Client: How does a binder cover a patch of greasy helices while accommodating the charged side chains scattered among them? My target is an endoribonuclease YicC-like C-terminal domain-containing protein from Bacteria candidate phyla.

Target sequence: MWAQKTDVTEELARLRAHLDDFALTLDKGGPVGRQLDFLIQELNREVNTVAAKADDLELSQAALGAKGVLEKMREQVQNLE

Starting 86-residue minibinder: DAERIIEALERILEDDDDDEEEEAAERLAEATGSGDSPYSYENLYALRWIFRKFKRILKALDNIASPELRRAILEFFLFLALIILA

Backbone model:
Amino acid sequence: MWAQKTDVTEELARLRAHLDDFALTLDKGGPVGRQLDFLIQELNREVNTVAAKADDLELSQAALGAKGVLEKMREQVQNLE
Amino acid sequence: DAERIIEALERILEDDDDDEEEEAAERLAEATGSGDSPYSYENLYALRWIFRKFKRILKALDNIASPELRRAILEFFLFLALIILA
Repeated sequence: MWAQKTDVTEELARLRAHLDDFALTLDKGGPVGRQLDFLIQELNREVNTVAAKADDLELSQAALGAKGVLEKMREQVQNLE
Repeated sequence: DAERIIEALERILEDDDDDEEEEAAERLAEATGSGDSPYSYENLYALRWIFRKFKRILKALDNIASPELRRAILEFFLFLALIILA
């Protein structure tokens, strides 16, 4: 059984998939505010998992920073309505 | 420091040039303070892919996103790049 370093590879892969799906959805058109709000929720979920797993100060600080920015994004998305 | 990085990213996104993407990744790495090149081939590729994706998202939102929203999206990209490099 190996000592495990912080392993966020799956979370990063899911973040990439969420961004790719969002870009494809933008190409189709539709209600951008709701679509962006949904993306922010998905990103927040993955960032929370990264923060919970973070062993390393740099990773923990980056995850907390990302979390704070996602809250800013959520607030700004409401202005699109 | 974050402000300088955000301004550099905004200029790079305006240029829309493939050669600029590789240079942008290097500048971002320097701004994060990652010393020598600890980057694997996979990390550089991931940064390029994510940069491209954020560029597309910002272009799609260009006419409807407030300046504050655009800046928040760029800040998220910065933090995501830091997560990848960590």

Consultant: Burying nonpolar surface generally pays, while burying an unpartnered charge costs. All structures and outcomes here come from computation, and none from measurement. Each design is built on the running best and compared with it.

Client: Take S66A/F79I. Binder loop residue S66 hydrogen-bonds to target Q76, and F79, in binder helix 4, lies against target A62, G65, A66 and V69.

Consultant: Predicted binding is essentially unchanged, so the start remains the running best. The hydrogen bond disappears, while I79 covers the same four residues. Neither that bond nor the ring seems essential.

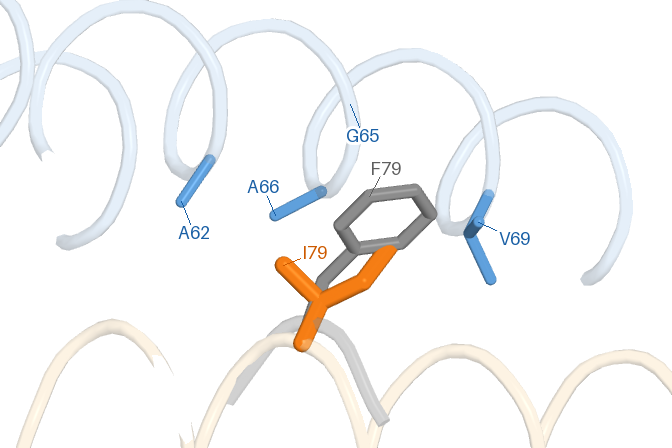
F79I beside target A62, G65, A66 and V69, with the old side chain gray, the new orange and the target blue. Each close-up shows one of several predicted models, with close polar atoms joined by dashes; the text counts only contacts that most of the models share.

Client: What about E75M/F76Y in helix 4? E75 touches target V69 and forms a salt bridge with K72; F76 contacts target L43, V47, A66 and L70.

Consultant: The modelled interface deteriorates sharply, and the binder has no reliable placement. Losing the charge pair could hurt, as could pushing a hydroxyl into a nonpolar pocket.

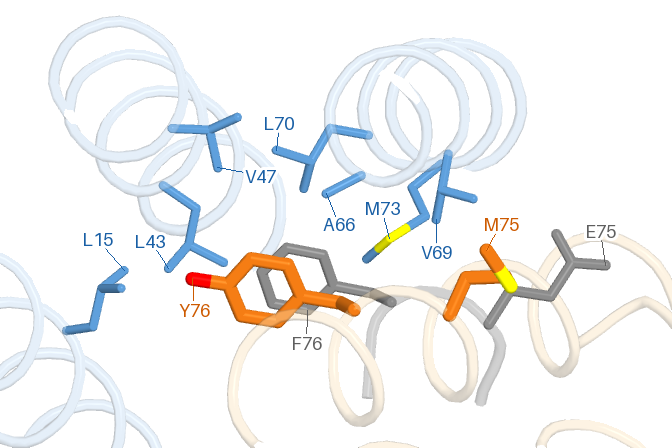
E75M/F76Y with target L15, L43, V47, A66, V69, L70 and M73.

Client: And W49V/L69Y? W49, in helix 3, rests on target R16 and D20; L69, in helix 4, meets target L36, M73, Q76 and V77.

Consultant: This is predicted to weaken binding. The docking becomes uncertain, so I can only suggest that valine covers too little or tyrosine crowds its neighbors.

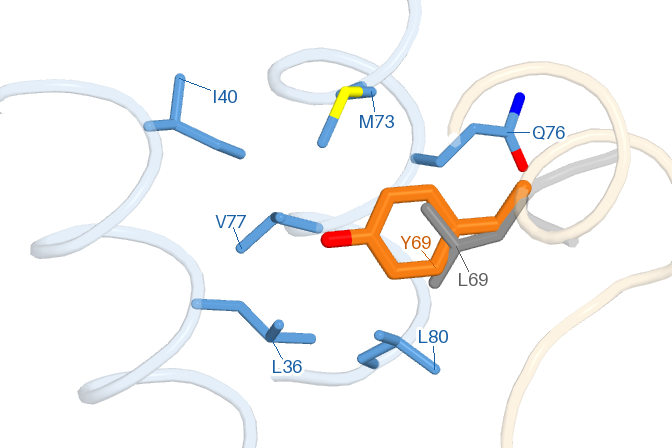
L69Y among target L36, I40, M73, Q76, V77 and L80.

Client: In R56H/A72V, helix 3 gives up an arginine paired with target D27, and helix 4 an alanine grazing target V69, K72 and M73.

Consultant: The pair is computed to be neutral and is not kept. H56 hydrogen-bonds to target D27 and touches A23, while V72 settles against the alanine's three neighbors. Small contact losses elsewhere may offset this.

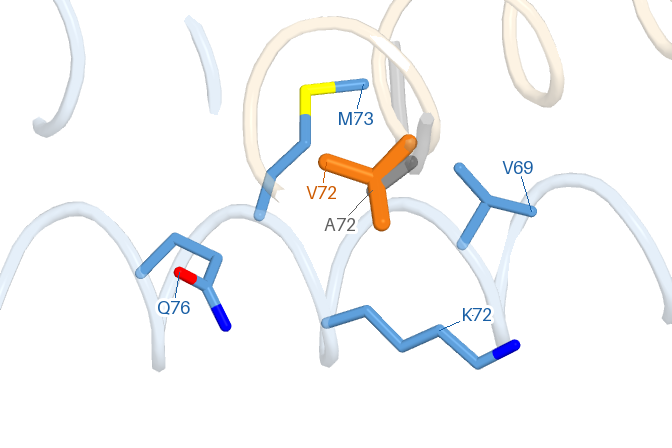
A72V facing target V69, K72, M73 and Q76.

Client: How does I57K/E75S fare? I57, in helix 3, contacts target F22, and E75 has its salt bridge to target K72.

Consultant: It is predicted to impair binding, and no dependable arrangement emerges. Lysine plausibly brings charge to a greasy spot, while serine cannot replace the salt bridge.

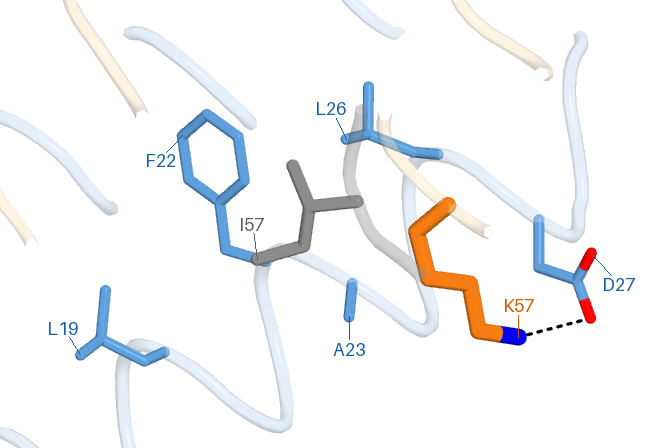
I57K near target L19, F22, A23, L26 and D27.

Client: Consider I64L/L80A. I64, in helix 3, touches target V32; binder L80, in helix 4, only brushes target L12, L15 and L19.

Consultant: That design is computed to be unfavorable. L64 still reaches target V32, but A80 has no lasting contact. The leucine at 80 may have filled space or supported the binder's fold, though the contacts leave this unresolved.

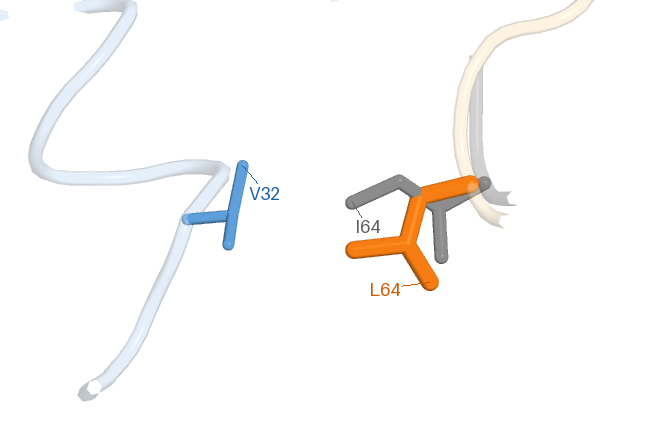
I64L next to target V32.

Client: What happens with I73P/F76Y? Binder I73 leans on target M73, and F76 occupies its nonpolar pocket.

Consultant: Binding is predicted to weaken greatly, with no trustworthy docking. Proline probably disrupts helix 4. Tyrosine now appears in two severe losses, although never alone.

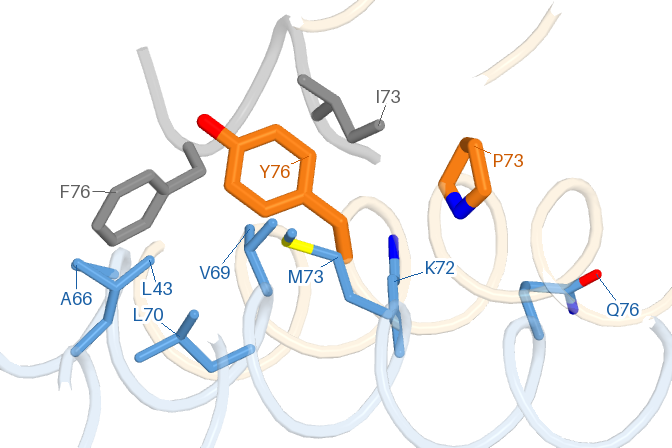
I73P/F76Y overlaid on the earlier design's pose, with target L43, A66, V69, L70, K72, M73 and Q76.

Client: Then A46Q/F79E? A46, in helix 3, hardly reaches target R16, and F79 covers the stretch from target A62 to V69.

Consultant: The modelled interface improves, making this the running best. Q46 hydrogen-bonds to target R16, and E79 keeps contact with only G65 and A66 of that stretch. The new bond is a plausible contributor, but the substitutions cannot be separated.

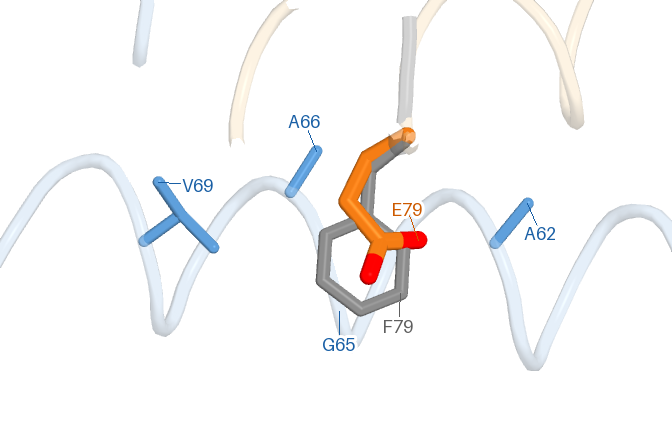
F79E beside target A62, G65, A66 and V69.

Client: From there, E79Q/I83W? E79 lies on target G65 and A66, and I83, in helix 4, on target L59, A62 and A63.

Consultant: The computed effect is strongly unfavorable. Q79 keeps the same partners, while W83 reaches target V8, V50 and L59, and binder A86 loses target L59. Tryptophan may be too bulky here, though the removed charge could also matter.

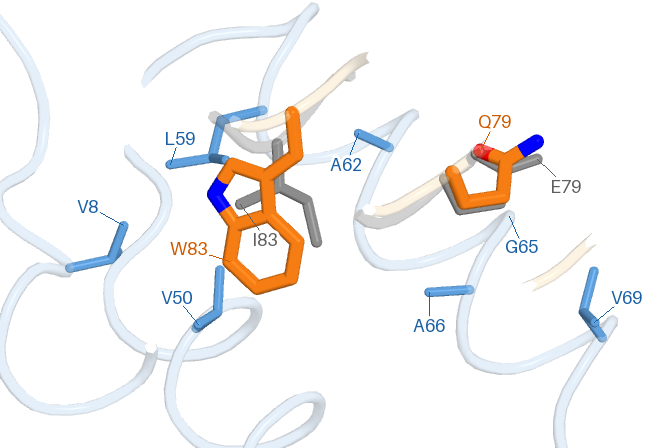
E79Q/I83W with target V8, V50, L59, A62, G65, A66 and V69.

Client: What of S40Y/I57V in helix 3? S40 has no stable target contact, and I57 now touches target L19, F22 and A23.

Consultant: It is predicted to strengthen binding and becomes the running best. V57 retains all three partners, and Y40 makes no consistent contact. Binder Y39, Q46 and K53 gain target K5, L12 and R16, respectively, perhaps through subtle reseating of the helix.

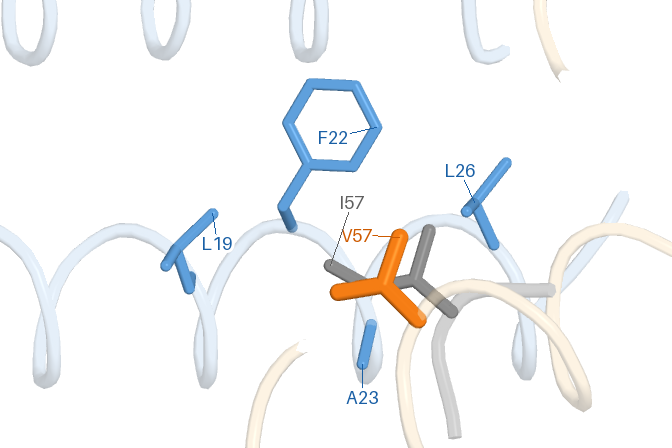
I57V against target L19, F22, A23 and L26.

Client: And E20D/N63R? Binder E20, in helix 2, makes no regular target contact; N63, in helix 3, skims target L26 and D27.

Consultant: The modelled interface holds level, so the running best stands. Binder D20 stays uninvolved, while R63 forms a salt bridge and a backbone hydrogen bond with target D27. Competition from water may limit their value.

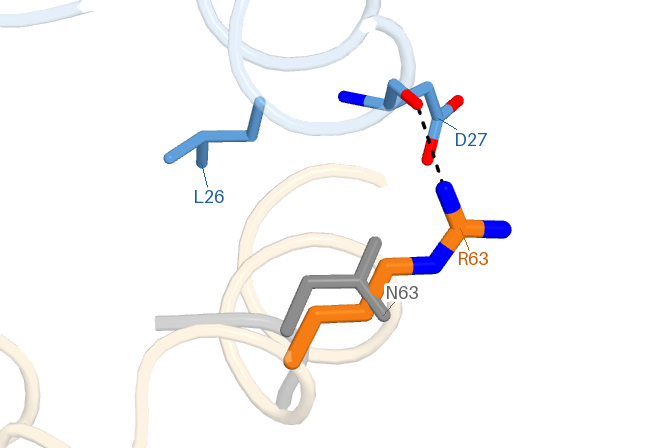
N63R near target L26 and D27.

Client: Suppose we take L69F/F76L. L69 contacts target M73, Q76 and V77; F76 contacts target L43, V47, A66, L70 and M73.

Consultant: The predictions have binding weakening. The binder shifts, and F69 adds target L36 and L80, but L76 retains only L70 and M73. Leucine probably underfills the pocket.

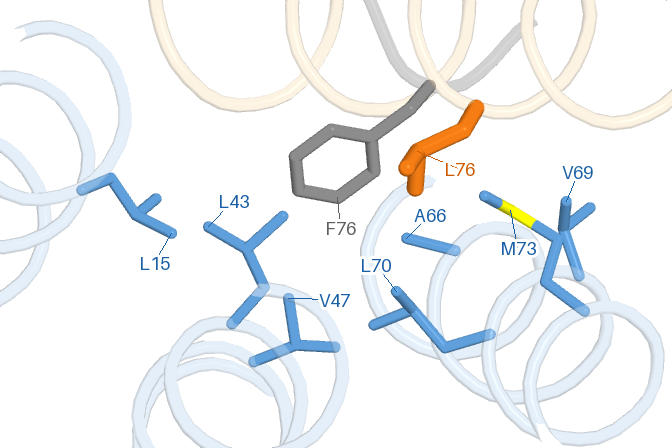
F76L among target L15, L43, V47, A66, V69, L70 and M73.

Client: How about N63R/A72I? N63 lightly touches target L26 and D27, and A72 meets target K72 and M73.

Consultant: Little changes in predicted binding, and neither substitution is kept. R63 rests on target D27, and I72 adds target Q76, while binder L69 loses target M73. Both positions appear tolerant of larger side chains.

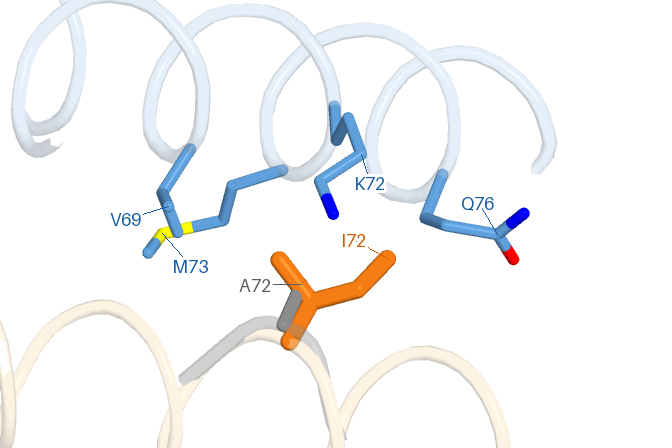
A72I facing target V69, K72, M73 and Q76.

Client: What does F76I/E79D do? F76 reaches into the pocket by target L43 and V47, and E79 sits over target G65 and A66.

Consultant: It is predicted to impair binding severely. I76 misses both L43 and V47 on the target, although D79 gains a hydrogen bond to target A66's backbone. As with leucine, lost reach is a likely cause, but the shorter acid may contribute.

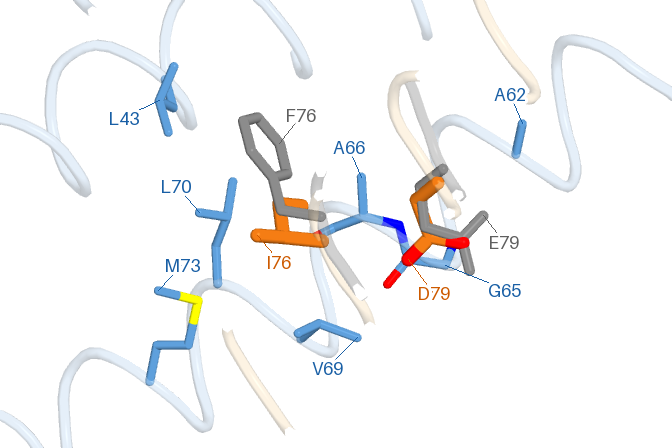
F76I/E79D with target L43, A62, G65, A66, V69, L70 and M73.

Client: And Q46V/E79V? Q46 touches target L12 and hydrogen-bonds to R16; E79 covers target G65 and A66.

Consultant: The modelled interface deteriorates badly, leaving the binder's position in doubt. Valine cannot make glutamine's side-chain hydrogen bond, and two beta-branched residues may destabilize the helices.

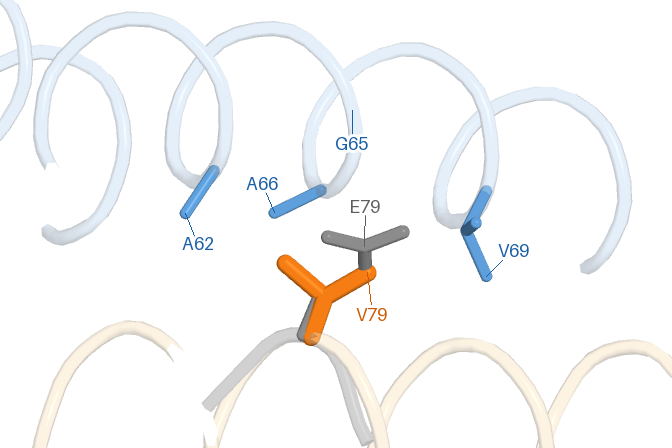
E79V beside target A62, G65, A66 and V69.

Client: What about I64R/S66E? I64 now contacts target L26 and L80, while S66 has no persistent partner.

Consultant: This is predicted to improve binding and becomes the running best. R64 hydrogen-bonds to the backbone of target L26 and G30 and lies against G29; E66 touches target L80. Arginine may satisfy exposed carbonyls where the target helix ends, though either substitution could supply the gain.

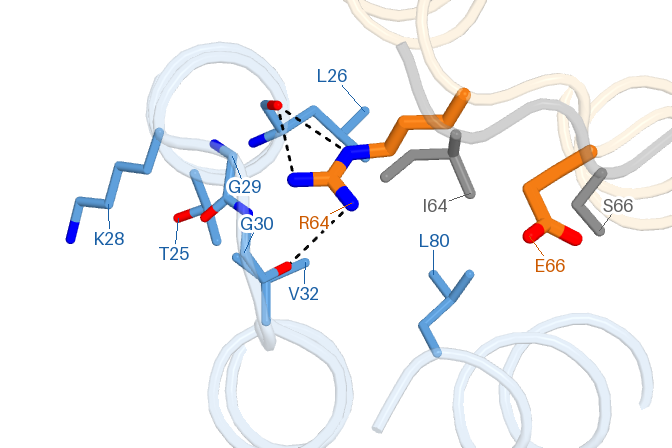
I64R/S66E with target T25, L26, K28, G29, G30, V32 and L80.

Client: Which design is best overall?

Consultant: That one, combining S40Y/A46Q/I57V/I64R/S66E/F79E. Its interface is confidently modelled, and its predicted binding is far stronger than the start's.

Final sequence: DAERIIEALERILEDDDDDEEEEAAERLAEATGSGDSPYYYENLYQLRWIFRKFKRVLKALDNRAEPELRRAILEFFLELALIILA

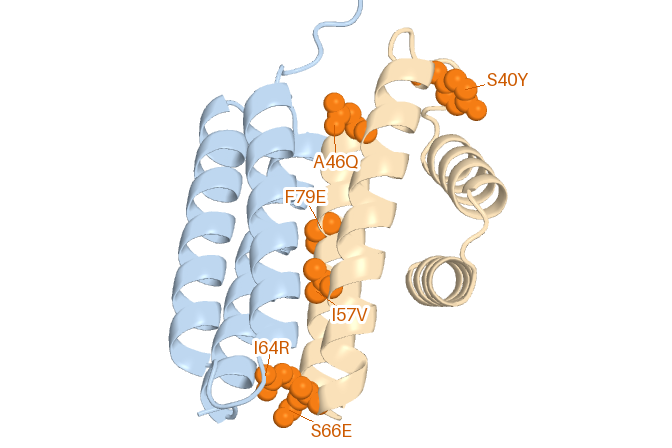
The final complex, with the target pale blue, the binder pale orange and side chains differing from the start as orange spheres.

Client: So what does this target want?

Consultant: The predictions favor a nonpolar center with polar edges, although paired substitutions make individual preferences tentative. On binder helix 4, they favor phenylalanine at 76, reaching target L43 and V47, with aliphatic side chains at 69, 73 and 83. Glutamate at 75 pairs with target K72, and glutamate also suits 79.

On binder helix 3, they favor a compact hydrophobe at 57 against target L19, F22 and A23, glutamine at 46 for target R16, and arginine at 64 for the backbone around target G30. Binder W49 and K53 keep their contacts with target R16 and D20, respectively.

Extra contacts at binder 63 and 72 bring no predicted gain. The predictions argue against tyrosine or smaller hydrophobes at binder 76, aromatics at 69, tryptophan at 83, lysine at 57 and proline within helix 4.